# Designing a minibinder against ribonuclease VapC

The target is ribonuclease VapC from a Deltaproteobacteria bacterium.

Target sequence: MVGSAVVDAWAALAFLRRENLADRTMRRYLKRAQKGNLRLLMNIINLGETYYRMVQVAGEEKAGKRLALFRRLPVEIVQARETLVMEAARLKARHPLSYADAFAVATARIHDATILTGDPEILALSRQVVKTVSLRG

Starting binder sequence: MKRKYTEAEEYVLLVYDDVQDDTPDEAADYIKLHLSKKEKKIFREIVKELGGKKIDFDEVIKKI

Co-folded model of the target and the binder:
């Protein structure tokens, strides 16, 4: 059975910046996804978050090129449909998460997936809420 | 980079720059993740033009 993992904005940004530990772990998961041995998922809200953070650092032109490069990766973009939005809202109400992080967690819960992240707010969550793989080491 | 590059060449140059500190295996994996078949051809042309600085691109080319 093919498992699933979720990429959040932290993971995407760390990979695009070639941060050493994040890069090595992300490459392993991306290679598995490229071979069809894993589904990698990212909510469209978290893709948007990745984009605006890149704009803040480097401007729209460079961010657009980096986003286009990122979108070529074997990562499936999950839409923010009502069921997922309501799950994210419930998570936001119960946990010290940004709303964007709540979408990443909701995506993982709905798909029974582990989140790949270095975001301390997500990493601090109980395993009963979500499983994580830390990209911080 | 002194000459004007096409849009496709600009995307390839991002990958070319990203892999300069990789091993050949790491670079090949990264290239295969990011570049299409047409873009891999452009990558080979960029390598011929610019060369490698820290990485053996001859080994990379064999793997992609």
């Amino acid at each position: 059975m093919v498992g699933s993992a979720v990429v959040d904005a932290w993971a995407a940004l760390a990979f695009l910046r070639r941060e050493n530990l994040a890069d090595r772990t992300m490459r392993r998961y991306l290679k598995r996804a490229q071979k069809g041995n894993l589904r990698l998922l990212m909510n469209i809200i978290n893709l948007g978050e990745t984009y605006y953070r890149m704009v803040q650092v480097a401007g729209e032109e460079k961010a657009g090129k980096r986003l286009a490069l990122f979108r070529r990766l074997p990562v499936e973009i999950v839409q923010a449909r009502e069921t997922l939005v309501m799950e994210a809202a419930r998570l936001k109400a119960r946990h010290p998460l940004s709303y964007a992080d709540a979408f990443a967690v909701a995506t993982a819960r709905i798909h029974d997936a582990t989140i790949l992240t270095g975001d301390p707010e997500i990493l601090a969550l109980s395993r009963q809420v979500v499983k994580t793989v830390s990209l911080r080491g | 980079m002194k000459r004007k590059y096409t849009e496709a060449e600009e995307y390839v140059l991002l990958v070319y720059d990203d892999v300069q500190d990789d091993t050949p295996d790491e670079a090949a994996d990264y290239i295969k993740l990011h570049l299409s078949k047409k873009e891999k051809k452009i990558f080979r042309e960029i390598v011929k033009e610019l060369g490698g600085k820290k990485i053996d691109f001859d080994e990379v080319i064999k793997k992609i």

Every structure and every change in binding described here is a computer prediction, and none has been measured.

## 1. What happens when Val15 goes to Phe, Glu26 to Gln and Asp29 to Trp?

This candidate underperforms the starting design in silico. The mutations add aromatic bulk to the binder's first and second helices and remove negative charge from the second. Neither version can be placed reliably on the target, so contacts cannot explain the difference. The starting design remains the running best.

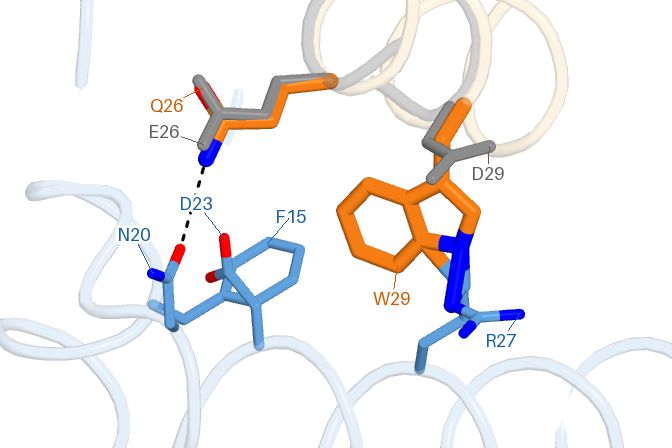
Asp29 to Trp and Glu26 to Gln near target Phe15, Asn20, Asp23 and Arg27, with the old binder laid onto the new pose, old side chains in gray, new ones in orange and target residues in blue. Only one of the repeated predictions is pictured each time, with dashes for its possible hydrogen bonds; the text counts only contacts that most of the models share.

## 2. How do Tyr11 to Val, Leu14 to Glu and Asp29 to Glu fare together?

The predicted effect is positive, and a defined interface appears. In the binder's first helix, Val11 rests against target Arg72, while Glu14 forms salt bridges with Lys62 and Arg66 and lies along Lys65. In the second helix, Glu29 pairs with target Arg27 and Lys31. Acidic side chains plausibly suit this basic surface, though no single mutation can take the credit. All three carry forward.

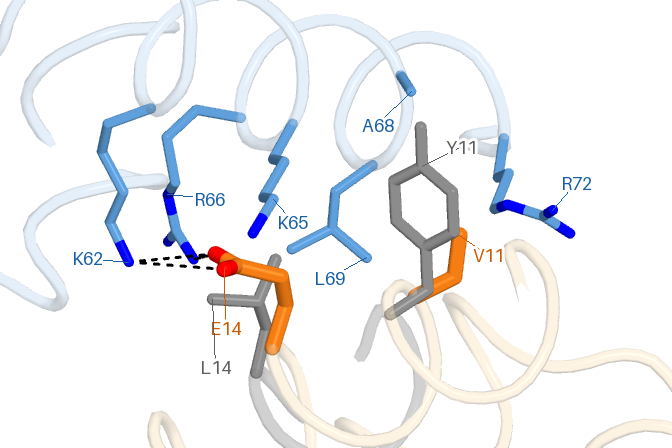
Leu14 to Glu and Tyr11 to Val beside target Lys62, Lys65, Arg66 and Arg72.

## 3. What does Tyr30 to His do in the second helix?

It is predicted to be tolerated, with essentially no change. Tyr30 lies against target Phe15, Arg18 and Arg27. The smaller histidine ring keeps Phe15 and Arg18 but loses Arg27, and a backbone hydrogen bond between binder Glu26 and Arg27 also disappears. Either ring seems adequate here, and the running best keeps tyrosine.

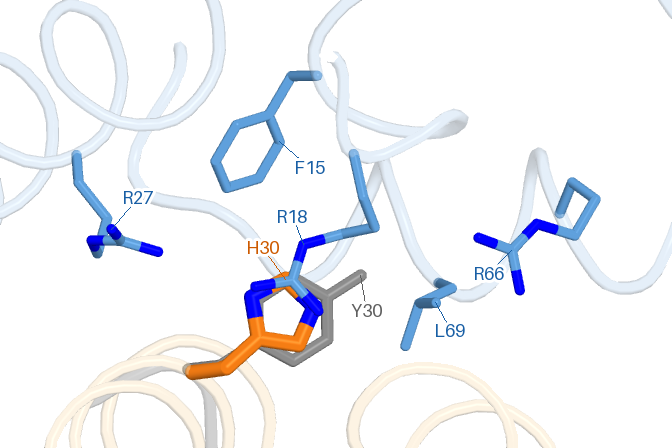
Tyr30 to His with target Phe15, Arg18 and Arg27.

## 4. What comes of Glu39 to Gln in the third helix?

The predicted effect is strongly negative. Glu39 forms a salt bridge with target Arg72, and with glutamine the binder's placement becomes uncertain. The two side chains are nearly the same shape, which points to the lost charge as the cause. Glu39 stays.

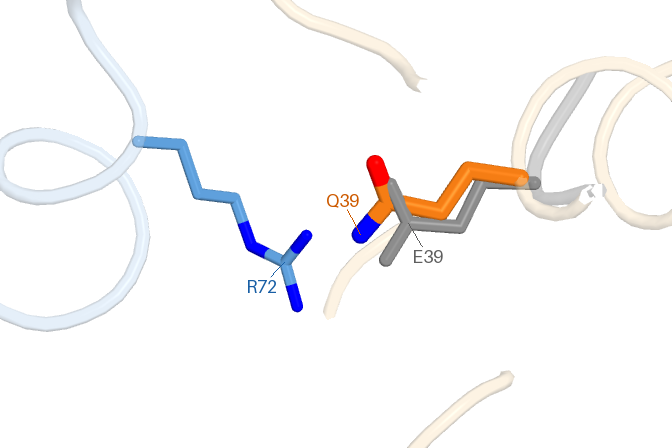
Glu39 to Gln near target Arg72, with the variant laid onto the earlier design's pose.

## 5. How does Asp18 to Thr affect the first helix?

The candidate underperforms in silico and is set aside. Binder Asp18 makes a salt bridge with target Arg66 and a backbone hydrogen bond with target Arg18. Threonine has no charge to offer an arginine, which may be why no dependable binding arrangement emerges.

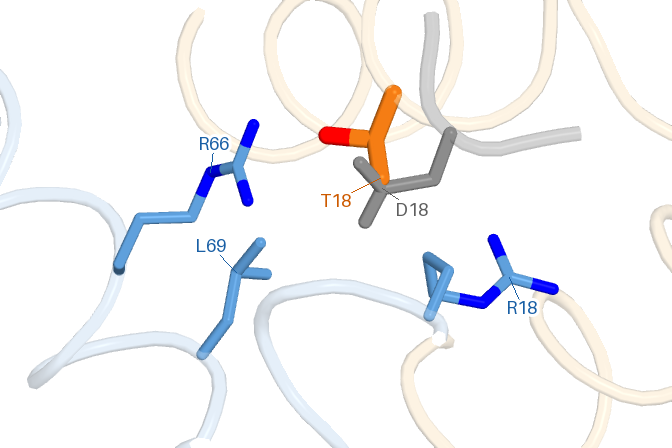
Asp18 to Thr among target Arg18, Arg66 and Leu69.

## 6. And if Glu39 becomes Asp?

This candidate outperforms the running best by a wide margin in silico and replaces it. Aspartate keeps the salt bridge with target Arg72 on a side chain one carbon shorter, and binder Val11 gains contact with target Leu69. The shorter link may let the binder sit more snugly while preserving the charge that glutamine lacked.

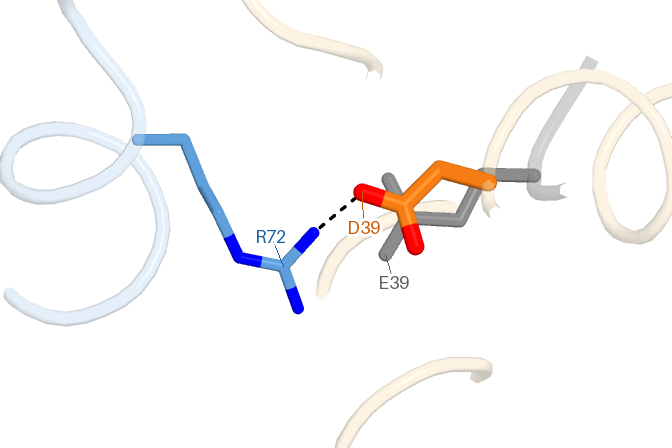
Glu39 to Asp beside target Arg72.

## 7. What follows from Val11 to Asn, Tyr30 to Glu and His34 to Asn?

The combination is predicted to be highly damaging and is dropped. In the running best, Val11 touches target Ala68, Leu69 and Arg72. From the second helix, Tyr30 covers Phe15, Arg18 and Arg27, and His34 meets Phe15, Leu69 and Leu73. With the polar replacements, the binder has no clear position on the target. They probably cover this partly hydrophobic patch poorly, but their individual effects cannot be separated.

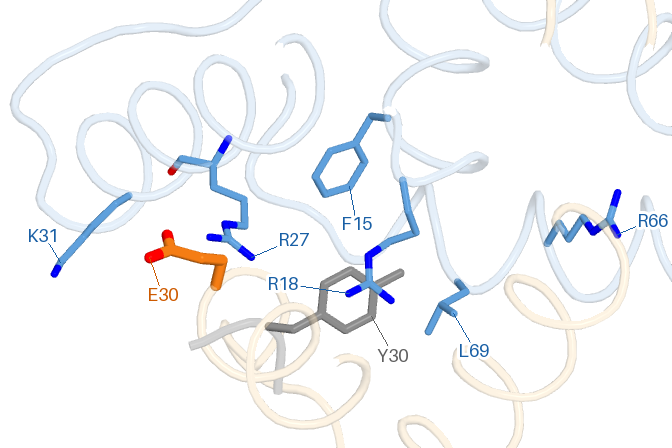
Tyr30 to Glu with target Phe15, Arg18, Arg27 and Leu69.

## 8. What is the effect of Val11 to Pro?

In silico, it falls far below the running best. Valine nestles against target Ala68, Leu69 and Arg72, whereas the proline candidate cannot be positioned with confidence. Proline lacks the backbone NH that a helix uses for hydrogen bonding, so it may distort the first helix as well as change the local fit. Valine is retained.

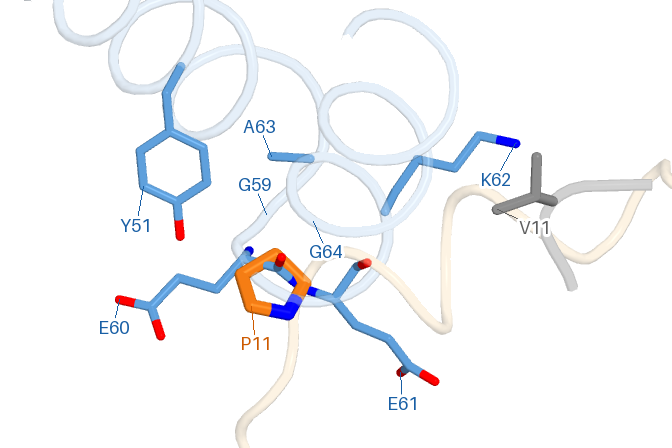
Val11 to Pro, with the variant laid onto the earlier design's pose and target Tyr51 and Gly59 through Gly64 drawn.

## 9. Where does Glu10 to Arg leave the design?

The predicted effect is sharply negative. Glu10, in the first helix, forms a salt bridge with target Lys65, which arginine only grazes. Binder Glu14 picks up a salt bridge with Lys65 and binder Val15 reaches Leu69, yet these do not compensate. Placing a positive charge beside a lysine is the likely problem, and Glu10 stays.

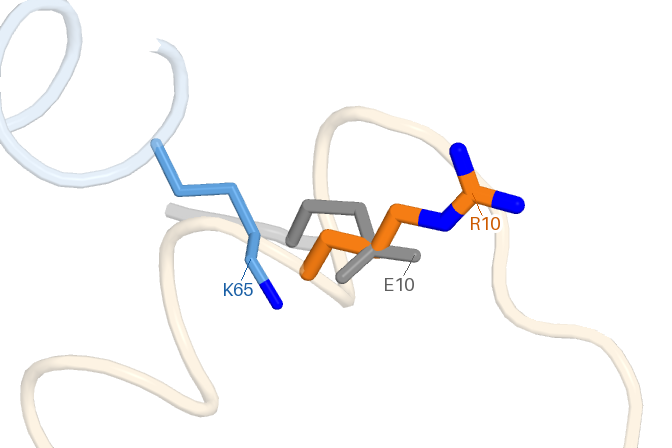
Glu10 to Arg next to target Lys65.

## 10. How about Ala8 to Lys in the first helix?

This mutation is predicted to be severely damaging and is not kept. Ala8 only brushes target Arg72, yet lysine leaves the complex without a reliable arrangement. A long, positive side chain could crowd or repel that arginine, so even a position with little contact may be constrained.

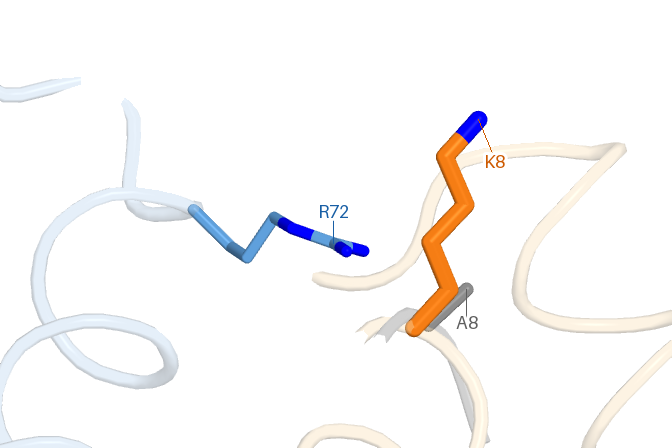
Ala8 to Lys near target Arg72, with the variant laid onto the earlier design's pose.

## 11. What does the model make of Leu33 to His?

The candidate underperforms badly in silico. Leu33, in the binder's second helix, leans on target Leu30 and Lys31. With histidine, no convincing docking remains. A flat, polar ring is presumably a poorer match for a leucine and the hydrocarbon stem of a lysine, and the running best keeps Leu33.

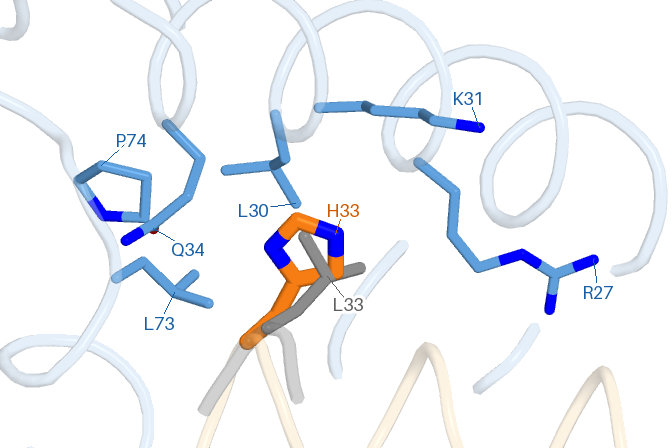
Leu33 to His with target Leu30, Lys31 and their neighbours.

## 12. How does Glu29 to Asn turn out?

Its predicted effect is strongly negative, so Glu29 remains. Glutamate forms salt bridges with target Arg27 and Lys31, while the shorter, neutral asparagine hardly reaches either. Binder Tyr30 also loses contact with target Phe15. Glutamate's charge and reach probably help hold the second helix in place.

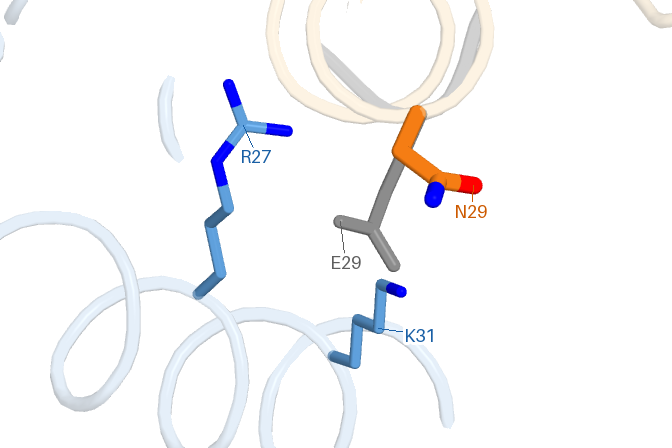
Glu29 to Asn beside target Arg27 and Lys31.

## 13. What changes with His34 to Ile?

The mutation is predicted to be advantageous and joins the running best. Histidine touches target Phe15, Leu69 and Leu73, whereas isoleucine settles against Leu69 and Arg72. Binder Val15 gains contact with Leu69, although the backbone hydrogen bond between binder Glu26 and target Arg27 is lost. A branched, nonpolar side chain may be a better partner for Leu69 and the stem of Arg72.

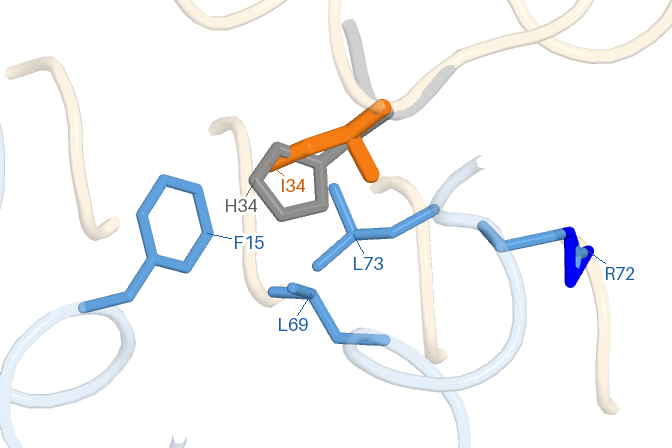
His34 to Ile among target Phe15, Leu69, Arg72 and Leu73.

## 14. What results from Asp39 to Gln?

The candidate greatly underperforms in silico, and Asp39 is kept. The salt bridge with target Arg72 gives way to an uncertain placement of the whole binder, as happened when glutamine replaced glutamate. Both acids support an interface and the amide does not, which strengthens the inference that charge matters here.

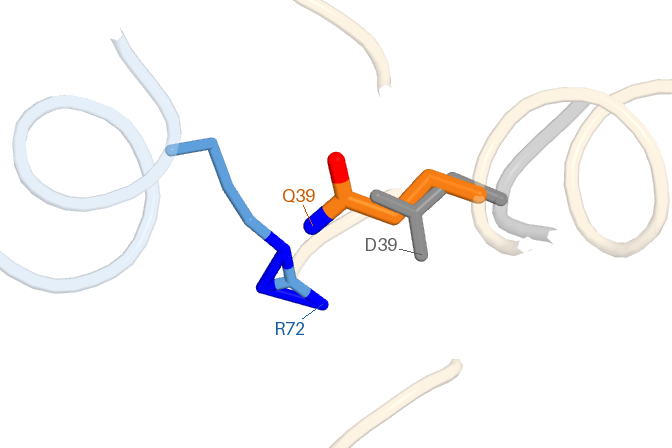
Asp39 to Gln near target Arg72, with the variant laid onto the earlier design's pose.

## 15. What does Asp22 to Asn do in the loop between the first two helices?

It is predicted to be very damaging and is discarded. Asp22 forms a salt bridge with target Arg18, while asparagine hydrogen-bonds to Arg27 instead. Binder Glu26 gains a salt bridge with target Arg24, and binder Leu33 reaches Gln34 and Pro74. However, binder Val11 and Val15 lose Leu69, and Glu29 loses its salt bridge with Arg27. The loop's charge appears to keep the wider interface aligned.

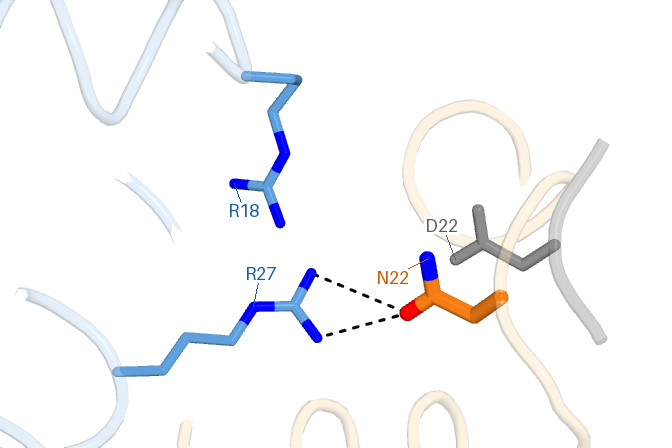
Asp22 to Asn with target Arg18 and Arg27.

## 16. How does the design respond to Glu14 to Ile?

The predicted effect is large and negative. Isoleucine keeps contact with target Lys65 and adds Leu69, but gives up the salt bridges with Lys62 and Arg66. Binder Val11 and Val15 also come away from Leu69. The new hydrophobic contact seems a poor trade for charge pairing, so Glu14 stays.

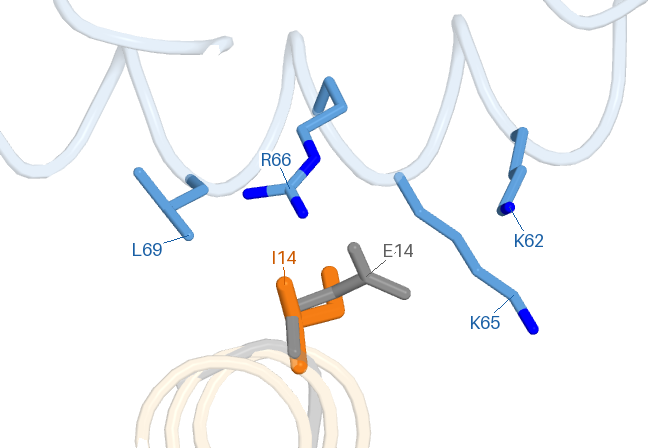
Glu14 to Ile among target Lys62, Lys65, Arg66 and Leu69.

## 17. And what about Glu14 to His?

This too is predicted to be highly damaging and is not carried forward. Where glutamate engages target Lys62, Lys65 and Arg66, histidine yields no trustworthy binding geometry. It is polar but, like isoleucine, lacks a negative charge, which is probably what this basic cluster needs.

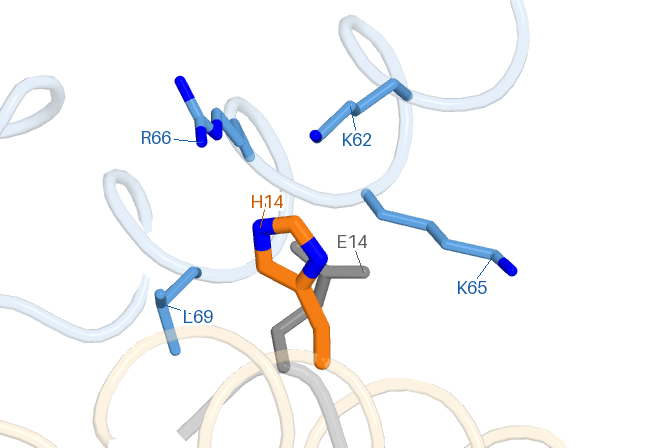
Glu14 to His near target Lys62, Lys65 and Arg66.

## 18. What comes of Ile61 to Phe in the fourth helix?

The candidate outperforms the running best in silico and takes its place. Neither residue makes lasting contact with the target, so the interface contacts do not explain the gain. The larger ring might improve packing within the binder, but that is conjecture.

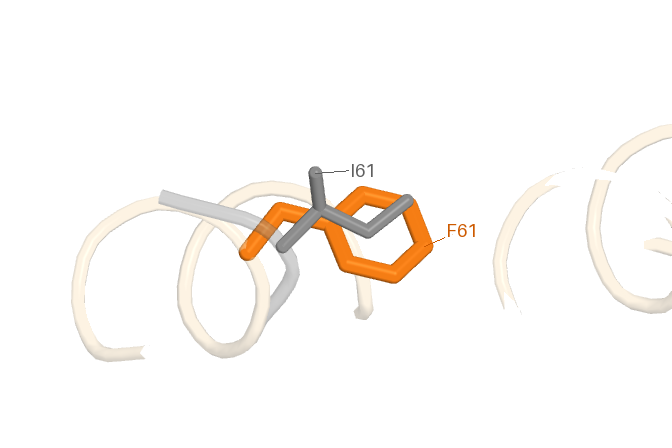
Ile61 to Phe, with no target residue close enough to be drawn.

## 19. How do Glu10 to Gln, Glu29 to Lys and Asp39 to Phe fare together?

Their predicted effect is strongly negative, and none is adopted. The original acids pair with target Lys65, with Arg27 and Lys31, and with Arg72, respectively. The binder now sits differently: Gln10 and Phe39 have no consistent partner, and Lys29 merely skims target Gln34. Lost charge complementarity is the likely cause, though the blame cannot be divided among the mutations.

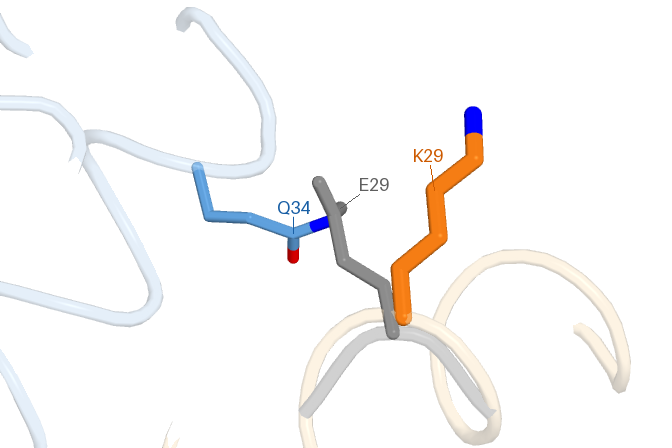
Glu29 to Lys near target Gln34, with the old binder laid onto the new pose.

## Which design comes out best overall?

Candidate 18 does, far outperforming the starting design in silico, with a confidently predicted interface. It carries Tyr11 to Val, Leu14 to Glu, Asp29 to Glu, His34 to Ile, Glu39 to Asp and Ile61 to Phe.

Final binder sequence: MKRKYTEAEEVVLEVYDDVQDDTPDEAAEYIKLILSKKDKKIFREIVKELGGKKIDFDEVFKKI

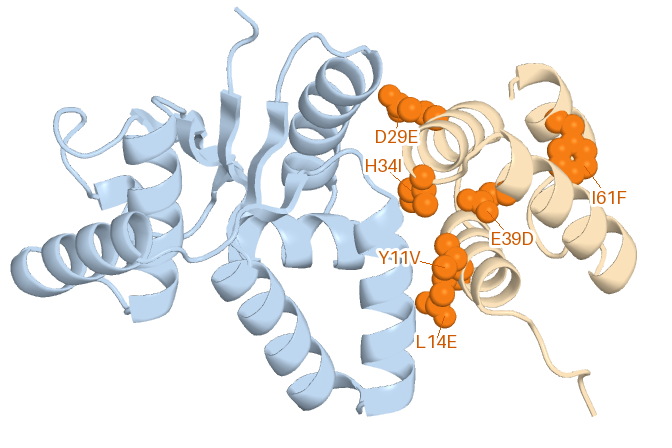
The final complex, with the target in pale blue, the binder in pale orange and the side chains that differ from the start as orange spheres.

## What does this target want from a binder?

Above all, the predictions favor acidic side chains facing the target's lysines and arginines. Binder Glu10 pairs with Lys65, Glu14 with Lys62 and Arg66, Asp18 with Arg66, Asp22 with Arg18, and Glu29 with Arg27 and Lys31. At binder position 39, opposite Arg72, aspartate is strongly preferred to glutamate. Backbone hydrogen bonds also link binder Asp18, Glu26 and Lys32 to target Arg18, Arg27 and Gln34, respectively.

Among these charges, the predictions favor nonpolar packing: binder Val11 and Ile34 against target Leu69 and Arg72, and binder Leu33 against Arg27, Leu30 and Lys31. At binder position 30, either tyrosine or histidine provides a ring for target Phe15 and Arg18. Away from the interface, phenylalanine is favored at binder position 61, for reasons that remain unclear.

The predictions argue against neutralizing the salt-bridging acids, even with similarly shaped amides. They also disfavor positive charge at binder position 8 or 10, proline at 11 and histidine at 33.